Student: The target is a glycosyl hydrolases family 16 protein from Pseudomonadota, and the binder is a nanobody. Each chain is numbered straight through from its first residue.

Target sequence: MILQSNSKLIFEDNFDGPALDINKWLPNYLPHWSSLELSAASYEITDKKLRLFISENQQYWSPEFDGENKVSGIQTGHFAGPLNSPHGQHRFRAGLTVKSEVPEMQLFLPQYCRLDIRVRAKLKPWNLAALWLIGFEDQPDHSGEITVFEIFGKSATEKEAQVGRGIKRINDPLLKDEFDDSVLPIDVSDWHVYSIDWSPNKIDFFTDGELVTTTTQSPNYPMQLMLNFYEFPHSGPKTPEQDAWMEVDFIRCFAQSE

Starting nanobody: QVQLQESGGGLVQAGSSLRLACAATGSISSFQFVGWYRQAPGKQRGMVAIIGNNGITLYADSVKGRFTISRDNAKNTVYLQMNSLKPEDTATYYCHAEDKAKSGVYRIGESYWGQGTQVTVSS

Predicted complex (target, then binder):
């Protein structure tokens, strides 16, 4: 989605290189609540596309705190407090303590932007594909989430899909959960562009250039990108890697021009 | 505590129809997903049909076009209409429900299972 011809591009990855750009992405999912080894993403770049998937031998990312969930995620920042402290990004449950000292990283931390991401996904019922912005937590209360898309395989068919988007409070006392679970007439295995226009007064959410919903709750602090692919516990044989994945063609962020 | 009670199973001939029902304590509209799974002897339990709180239905390929999942929120009941039954549909059928995950805490909610009802399809 191109909103303005004079908007300044402030972040872009077209996945052109043979490797993930580590100046843009940390390929680990919340490693402070686990370890670099367990939280490492399974991904590949082929034909100028990023593919996130769950490898055959991939372990649970945080068995102590998140049970039998597997996640391949990449993120544009990292902050956590000291080892054994309760301080760190995305405190998703009570009783979390920092398990790994991972250096602070500020790879891309926008505050207000227009974001476009072009994605397709092949989902089993036990998968989730998502792009969030989460607070960098330069203060603990700056912990809200803006969900650009959240797609459960159980809610996606070849004719329609529920695409979640909106605001999650997390630990920000000034926010309230405000989440749109609209069913869209799309097949998420086809390429689609998901977008937000995040301004001081509101956030507009788009799919393929069409406005889906708007919120007046607009976090006013730096946030980082988190692009995640999940496999939840399920019965039956292991999912072959070629049968479940999320692919990204590009992601772009623009600021307003002066 | 959530409880799920299946009914409607039985022995039928191939080509017949059956309708399974799953009654829940509490409101079924509060679950993110409700559905049916089945397990034949010596096989793993597999998904048959799922219906989300948004009305989206998902079916296993082996039952698509023959089975229909539906819900009646007023009766707190989920139904599985099984038409054109085949001997390979013989299994124990389990009702399953999944809570909506709490925002910002977990990505999926808790699962609940019924005790199962037997469906036997003779040739």
């Amino acid at each position: 989605m191109i909103l303005q011809s004079n908007s300044k591009l402030i972040f872009e990855d077209n996945f052109d290189g043979p490797a993930l750009d580590i100046n843009k992405w940390l390929p680990n999912y919340l490693p402070h609540w686990s370890s670099l080894e367990l939280s490492a993403a399974s991904y590949e770049i082929t034909d100028k596309k990023l593919r996130l998937f769950i490898s055959e031998n991939q372990q649970y990312w945080s068995p102590e705190f998140d049970g039998e969930n597997k996640v391949s995620g990449i993120q544009t920042g990292h902050f956590a407090g000291p080892l054994n402290s309760p301080h760190g990004q995305h405190r998703f449950r009570a009783g979390l303590t920092v398990k790994s000292e991972v250096p602070e990283m500020q790879l891309f931390l926008p505050q207000y932007c227009r974001l476009d991401i072009r994605v397709r996904a092949k989902l089993k019922p036990w998968n989730l594909a998502a792009l969030w912005l989460i607070g960098f937590e330069d203060q603990p209360d700056h912990s809200g989430e803006i969900t650009v898309f959240e797609i459960f395989g159980k809610s996606a068919t070849e004719k329609e899909a529920q695409v979640g988007r909106g605001i999650k409070r997390i630990n920000d006392p000034l926010l309230k959960d405000e989440f749109d679970d609209s069913v869209l007439p799309i097949d998420v295995s086809d390429w689609h562009v998901y977008s937000i226009d995040w301004s001081p007064n509101k956030i507009d959410f788009f799919t393929d250039g069409e406005l889906v919903t708007t919120t007046t709750q607009s976090p006013n602090y730096p946030m980082q990108l988190m692009l995640n692919f999940y496999e939840f516990p399920h019965s039956g044989p292991k999912t072959p890697e070629q049968d479940a994945w999320m692919e990204v063609d590009f992601i772009r962020c623009f600021a307003q021009s002066e | 505590q959530v409880q799920l009670q299946e009914s409607g199973g039985g022995l039928v001939q191939a080509g017949s129809s059956l309708r399974l029902a799953c009654a829940a304590t509490g409101s079924i509209s509060s679950f993110q997903f409700v559905g049916w799974y089945r397990q034949a002897p010596g096989k793993q339990r597999g998904m048959v049909a799922i219906i989300g709180n948004n009305g989206i239905t998902l079916y296993a390929d082996s039952v698509k076009g023959r089975f229909t999942i539906s819900r009646d929120n007023a009766k707190n009941t989920v139904y599985l209409q099984m038409n054109s039954l085949k001997p390979e549909d013989t299994a124990t059928y389990y009702c399953h429900a999944e809570d909506k995950a709490k925002s910002g805490v977990y990505r999926i909610g808790e699962s609940y299972w019924g005790q199962g009802t037997q469906v036997t399809v003779s040739s």

Every structure and every verdict on binding here is computed from a modelled interface, not measured. The first candidate pairs L58A in CDR2 with V105L in CDR3. L58 packs on target P125 and V105 on target F92. Does the nanobody bind the target better with these mutations?

Tutor: No, the prediction is far worse, so the working design stays as it is. The model doesn't settle on a reliable placement for this candidate, so there are no new contacts to read. Alanine gives up much of leucine's bulk, but the contacts can't show whether that matters or which mutation is to blame.

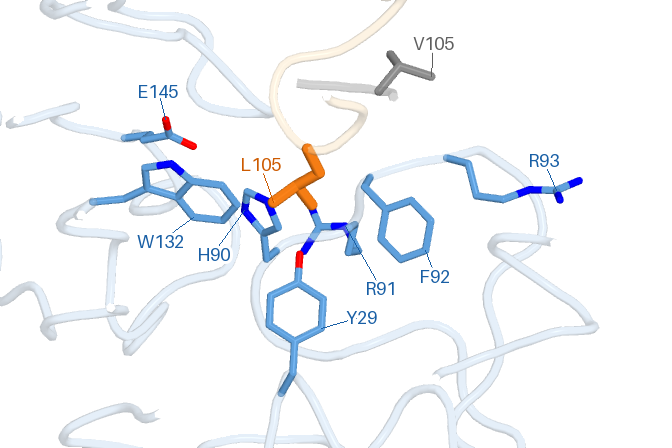
V105L laid onto the earlier design's pose, with the old side chain in gray, the new one in orange and target residues Y29, H90, R91, F92, R93, W132 and E145 in blue. Only one of the repeated predictions is pictured each time, with dashes for its possible hydrogen bonds; the description keeps to bonds found in a majority of the models.

Student: Next come N54D in CDR2 and Y106F in CDR3. N54 hydrogen-bonds to target Q162 and also packs on Q162 and V183, while Y106 packs on target R93. Does this pair compromise binding relative to the working design?

Tutor: Yes, it is predicted to compromise it severely, and neither mutation is kept. Again the model offers no trustworthy pose. One possible reason is charge: N54D puts a negative side chain near a stretch of the target that includes D181. Y106F changes at the same time, so that stays a guess.

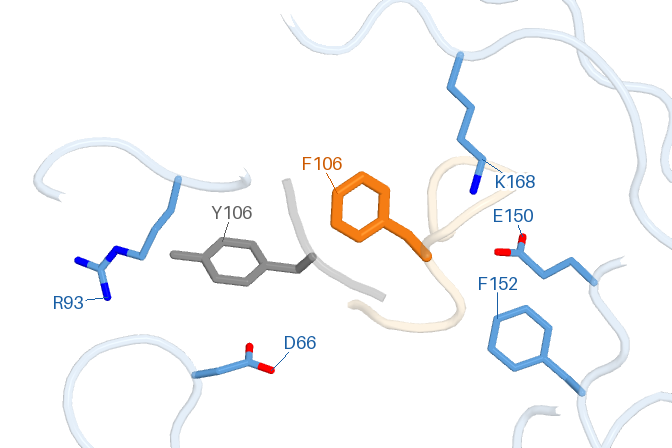
Y106F laid onto the earlier design's pose, with target residues D66, R93, E150, F152 and K168.

Student: Now F33Y in CDR1 with L58T in CDR2. F33 packs on target F152 and K154, and L58 on P125. When compared with the working design, does this version have improved binding?

Tutor: Yes, binding is predicted to improve, and both mutations are carried forward. Y33 keeps K154, loses F152 and gains a hydrogen bond to target S155. T58 now packs on K154, while the binder's M47 takes up P125. The whole pose shifts as well: R107 in CDR3 loses its packing on target W132, Y230 and F232, and Y106 gains a hydrogen bond to D66. With so much moving, the gain can't be pinned on either mutation.

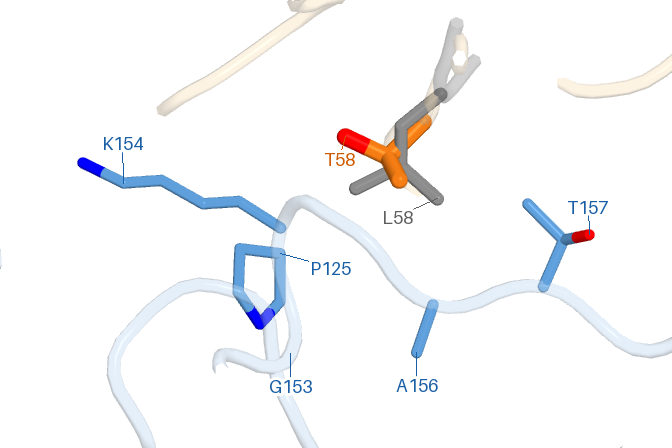
L58T beside target residues P125, G153, K154, A156 and T157.

Student: From there, Y33F restores the original phenylalanine, and G52S changes a CDR2 glycine that has no steady contact. Y33 packs on K154 and hydrogen-bonds to S155. Does this undermine what the working design already does well?

Tutor: No, it is predicted to build on it, so the working design now has F33, S52 and T58. F33 packs on target F152 and K154 again. S52 hydrogen-bonds to target Q162, and its neighbors N53 and N54 now hydrogen-bond to D181. The likely reason is that serine brings a polar group to a polar patch where glycine has no side chain to offer, though Y33F may contribute too.

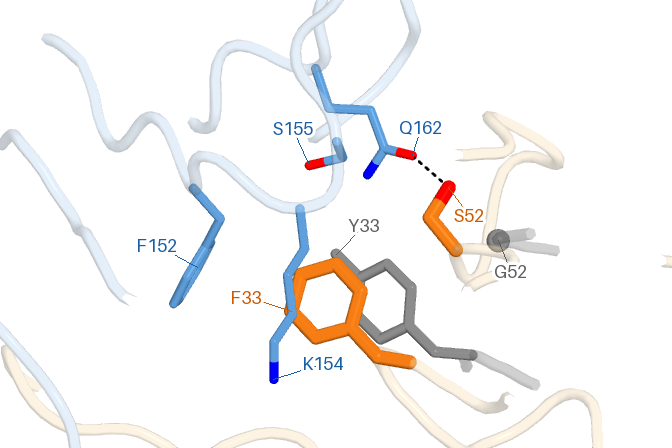
Y33F and G52S, with target residues F152, K154, S155 and Q162.

Student: The next candidate has Y106H and R107D, side by side in CDR3. In the current model Y106 packs on target F92, and R107 forms a salt bridge with D66. Is this likely to hurt the interaction?

Tutor: No, the interaction is predicted to stay about the same, and the working design doesn't change. H106 touches more of the target, packing on Y29, W61, D66 and F92 and hydrogen-bonding to Y29 and D66. D107 has lost the salt bridge and only grazes F92. Perhaps the histidine's gains offset the lost charge pairing, but the two aren't tested apart.

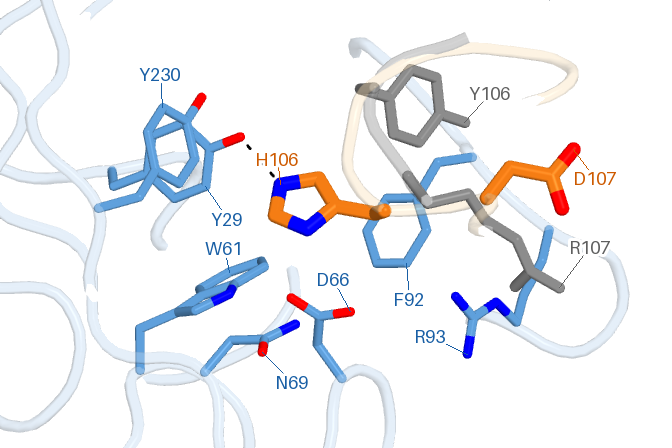
Y106H and R107D, with the old binder laid onto the new pose and target residues Y29, W61, D66, N69, F92, R93 and Y230.

Student: What about N53S in CDR2 with I108L in CDR3? N53 hydrogen-bonds to target Q162 and D181, and I108 packs on F232. Does the nanobody bind better with them?

Tutor: No, about the same by prediction, so neither is adopted. S53 keeps the hydrogen bond to Q162 but not the one to D181. L108 still packs on F232, as expected when one greasy side chain replaces another of similar size.

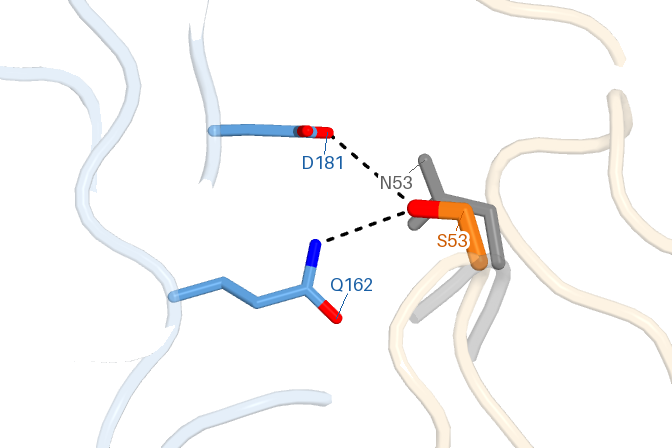
N53S, with target residues Q162 and D181.

Student: V105L returns, this time with Y106V. Both V105 and Y106 pack on target F92. Does the pair compromise binding relative to the working design?

Tutor: No, it's a predicted improvement, and both mutations are carried forward alongside S52 and T58. L105 now packs on target H90 and I134, and V106 keeps the contact with F92. Leucine is larger than valine, which may help it fill a greasy spot near I134. The share owed to each mutation is unknown, but V105L clearly isn't harmful in every setting.

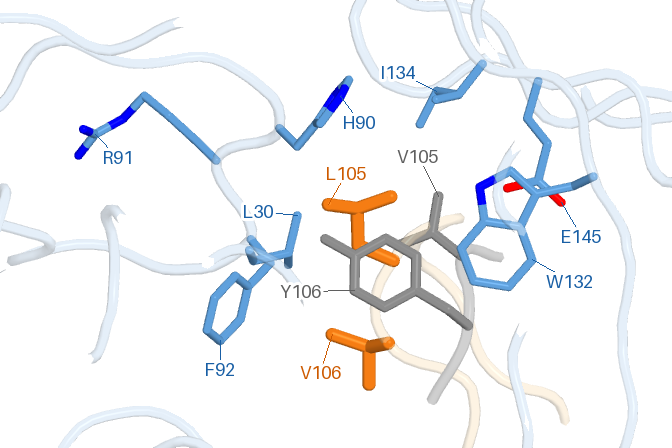
V105L and Y106V, with target residues L30, H90, R91, F92, W132, I134 and E145.

Student: Then I56L in CDR2 and G104Y in CDR3. I56 packs on target S155, E160, A161, Q162 and V183, while G104 makes only glancing contact with E145, K168 and I170. Is binding improved over the working design?

Tutor: No, binding is predicted to be on a par, and the working design stands. L56 keeps most of its neighbors but loses Q162. Y104 packs on target K168, I170 and D177 and hydrogen-bonds to D177. Those added contacts bring no predicted gain, and the model doesn't show why.

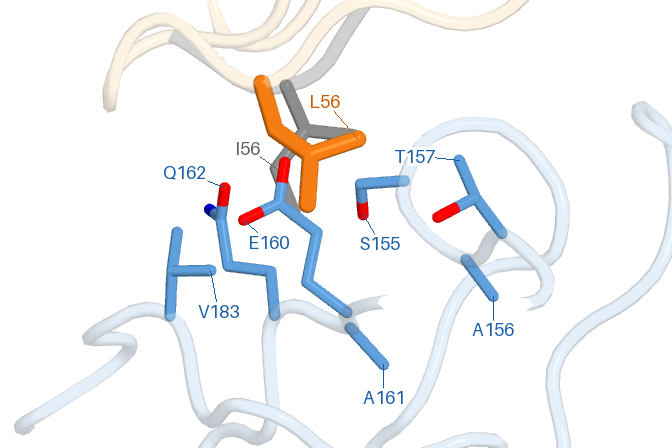
I56L, with target residues S155, A156, T157, E160, A161, Q162 and V183.

Student: Now F33Y again, with R107G. F33 packs on F152 and K154. R107 now packs on target L128, W132 and Y230 and forms salt bridges with E145 and E150, despite sitting close to the like-charged K168. Does this undermine what the working design does well?

Tutor: Yes, it is predicted to undermine it, and both changes are dropped. Y33 loses F152 but hydrogen-bonds to S155, while G107 has no steady contact at all. The likely cost is the positive charge that answers E145 and E150, although F33Y could share the blame.

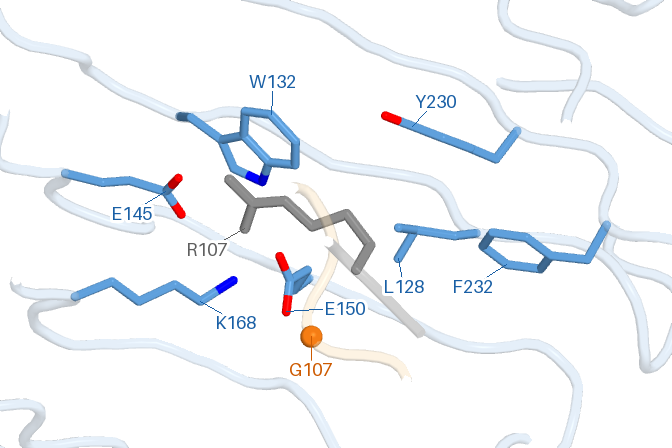
R107G, with target residues L128, W132, E145, E150, K168, Y230 and F232.

Student: The next candidate combines F33I in CDR1 with I50D in CDR2. F33 packs on F152 and K154, and I50 packs on K154. Is it likely to hurt the interaction?

Tutor: Yes, it is predicted to hurt it badly, and the working design is unchanged. The modelled placement can't be relied on, so the new contacts are unknown. On charge alone, an aspartate near target K154 might look attractive, so this result isn't easily explained. F33I also removes an aromatic ring, which may matter.

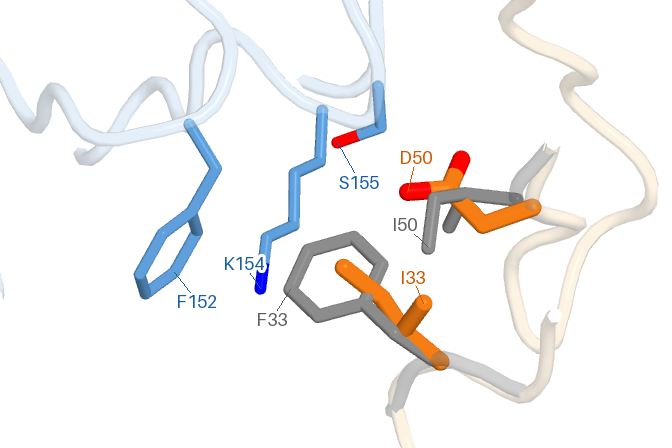
F33I and I50D laid onto the earlier design's pose, with target residues F152, K154 and S155.

Student: In CDR3, E98D comes with G104E. E98 forms a salt bridge with target K154, and G104 still only grazes E145, K168 and I170. Does the nanobody bind better?

Tutor: No, worse by prediction, so E98 and G104 stay. D98 keeps the salt bridge to K154. E104 makes only loose contact with target F92, E145, K168 and I170, and V106 loses its packing on F92. A second negative charge near E145 may be unwelcome, but E98D isn't cleared by this test.

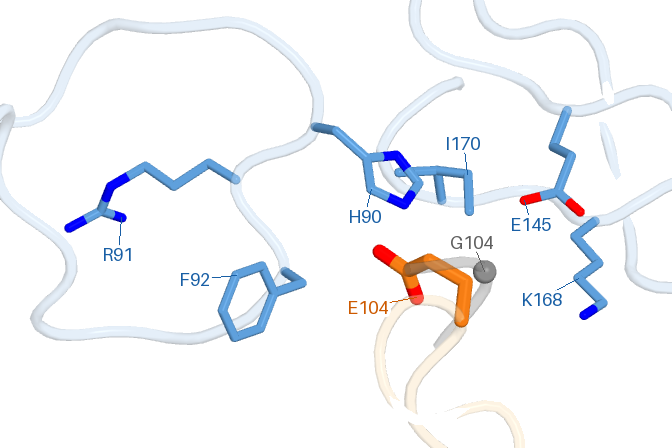
G104E, with target residues H90, R91, F92, E145, K168 and I170.

Student: G104Y comes back, now with S52N in CDR2. S52 hydrogen-bonds to target Q162, and G104 has its usual glancing contacts. Does this compromise binding relative to the working design?

Tutor: Yes, it is predicted to compromise it, and neither mutation is adopted. N52 hydrogen-bonds to both S155 and Q162, and Y104 packs on I170. Nearby, N54 gains contacts with Q162 and V183 but loses a hydrogen bond to D181. The contacts don't explain the drop. G104Y holds level in its earlier pairing, which casts some suspicion on S52N without proving it.

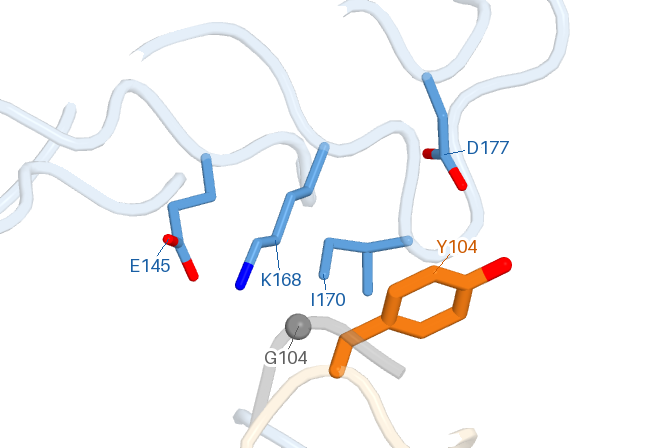
G104Y, with target residues E145, K168, I170 and D177.

Student: In CDR2, N54Y joins T58L. N54 packs on target Q162 and hydrogen-bonds to D181, and T58 packs on K154 and hydrogen-bonds to its backbone. Is binding improved over the working design?

Tutor: No, it is predicted to be about the same, so N54 and T58 remain. Y54 packs on target Q162, D181, S182 and V183, and L58 packs on P125 and K154. It looks like a trade, with hydrogen bonds given up for broader packing. M47 also loses P125, and I56 loses Q162.

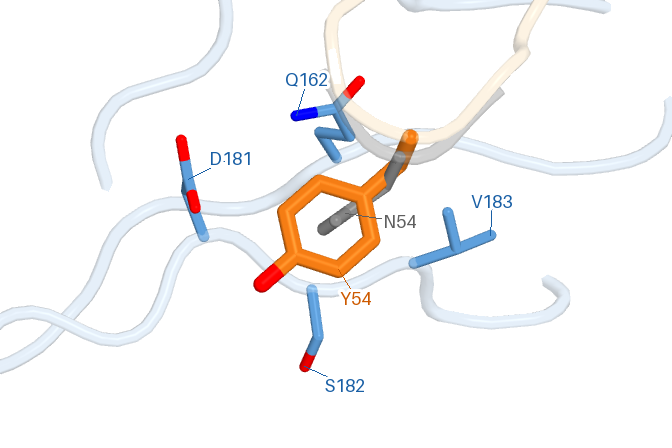
N54Y, with target residues Q162, D181, S182 and V183.

Student: Back in CDR3, E98R comes with I108F. E98 holds its salt bridge with K154, and I108 packs on F232. Does the pair undermine what the working design does well?

Tutor: Yes, it is predicted to undermine it heavily, and both are rejected. R98 has no steady contact, while F108 packs on target F152 and F232. The pose shifts, and L105 loses I134. The likely reason is charge: E98 attracts K154, whereas arginine would repel it. The phenylalanine's part isn't separated out.

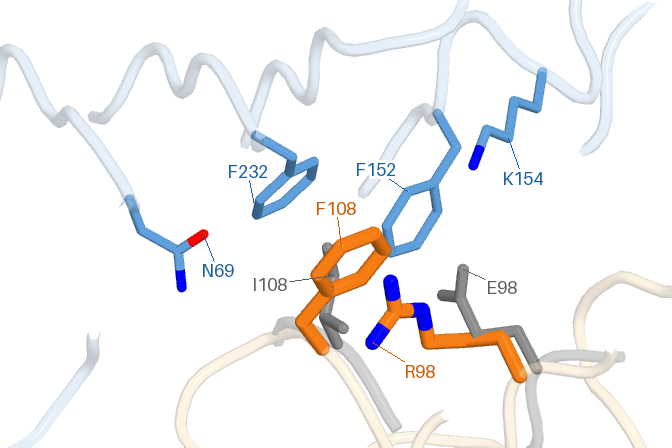
I108F and E98R, with target residues N69, F152, K154 and F232.

Student: S52G now comes with R107P. S52 hydrogen-bonds to Q162, and R107 has its salt bridges to E145 and E150 plus packing on L128, W132 and Y230. Is this likely to hurt the interaction?

Tutor: Yes, the prediction is a large loss, and the working design keeps S52 and R107. G52 has no steady contact. P107 still packs on L128, W132 and Y230, and adds F232, but it carries no charge to pair with E145 and E150. That missing charge is a plausible cause, as is the lost serine.

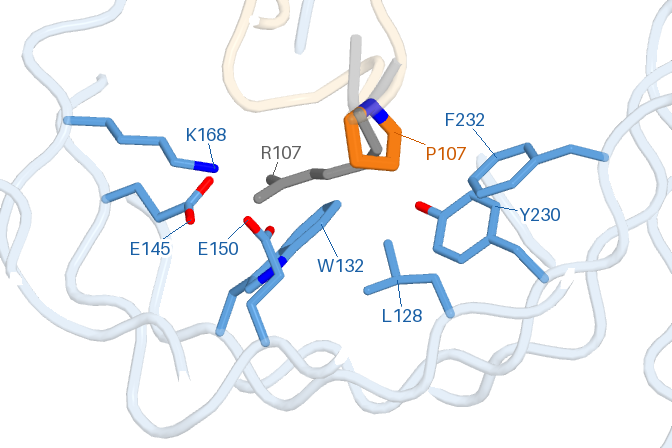
R107P, with target residues L128, W132, E145, E150, K168, Y230 and F232.

Student: Then I50Y in CDR2 with G104H in CDR3. I50 packs on K154, and G104 only grazes its neighbors. Does the nanobody bind the target better?

Tutor: No, worse by prediction, so neither is kept. Y50 still packs on K154. H104 packs on target W132, T147, E150 and K168 and hydrogen-bonds to E145 and E150. More contact comes with a weaker prediction, and the contacts don't say why.

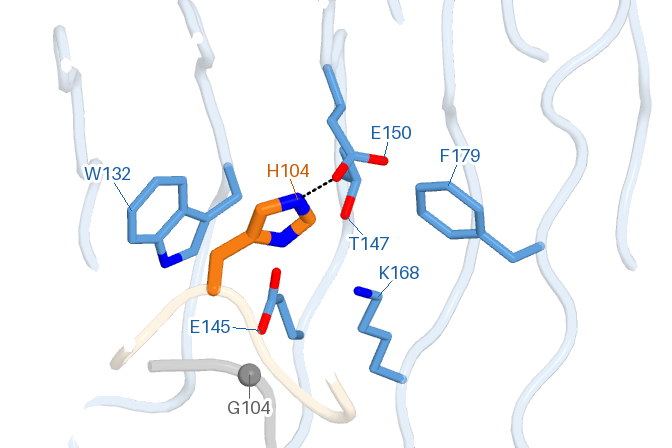
G104H, with the old binder laid onto the new pose and target residues W132, E145, T147, E150, K168 and F179.

Student: Which design comes out on top overall?

Tutor: The one carrying G52S, L58T, V105L and Y106V, with F33 as in the start. It is predicted to bind far better than the starting nanobody.

Final design: QVQLQESGGGLVQAGSSLRLACAATGSISSFQFVGWYRQAPGKQRGMVAIISNNGITTYADSVKGRFTISRDNAKNTVYLQMNSLKPEDTATYYCHAEDKAKSGLVRIGESYWGQGTQVTVSS

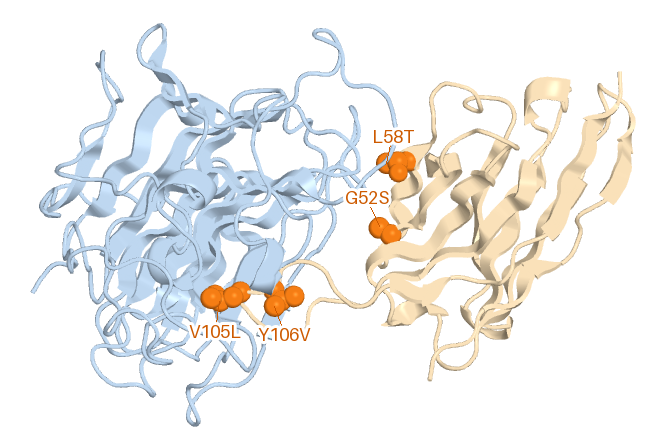
The whole final complex, with the target in pale blue, the binder in pale orange and the side chains that differ from the start as orange spheres.

Student: So what does this target want from a binder?

Tutor: The predictions favor matching each patch in kind. In CDR3, position 107 favors arginine, whose positive charge meets target E145 and E150 while its length packs on L128, W132 and Y230. Glycine and proline there both appear in losing pairs. R107D holds level once, but in a model where the arginine pairs with D66 instead. Position 98 favors an acid facing K154, and a positive charge there is best avoided.

Around these charges, greasy side chains do the work: leucine at 105 near H90 and I134, valine at 106 on F92, and isoleucine or leucine at 108 on F232. In CDR1, phenylalanine at 33 covers F152 and K154. Tyrosine there gives mixed results, and isoleucine appears only in a heavy loss.

CDR2 favors small polar side chains toward Q162 and D181: serine at 52, and asparagine or serine at 53. At 54, asparagine does well and tyrosine holds level, but aspartate is a risk. Isoleucine or leucine suits 56, and threonine or leucine suits 58. I50 is best left alone, since both replacements sit in losing pairs.

Glycine at 104 is also best kept. Tyrosine, glutamate and histidine never improve the prediction there, even when they add contacts. Since mutations are tested in pairs, each of these preferences is a lead to test singly, not a settled rule.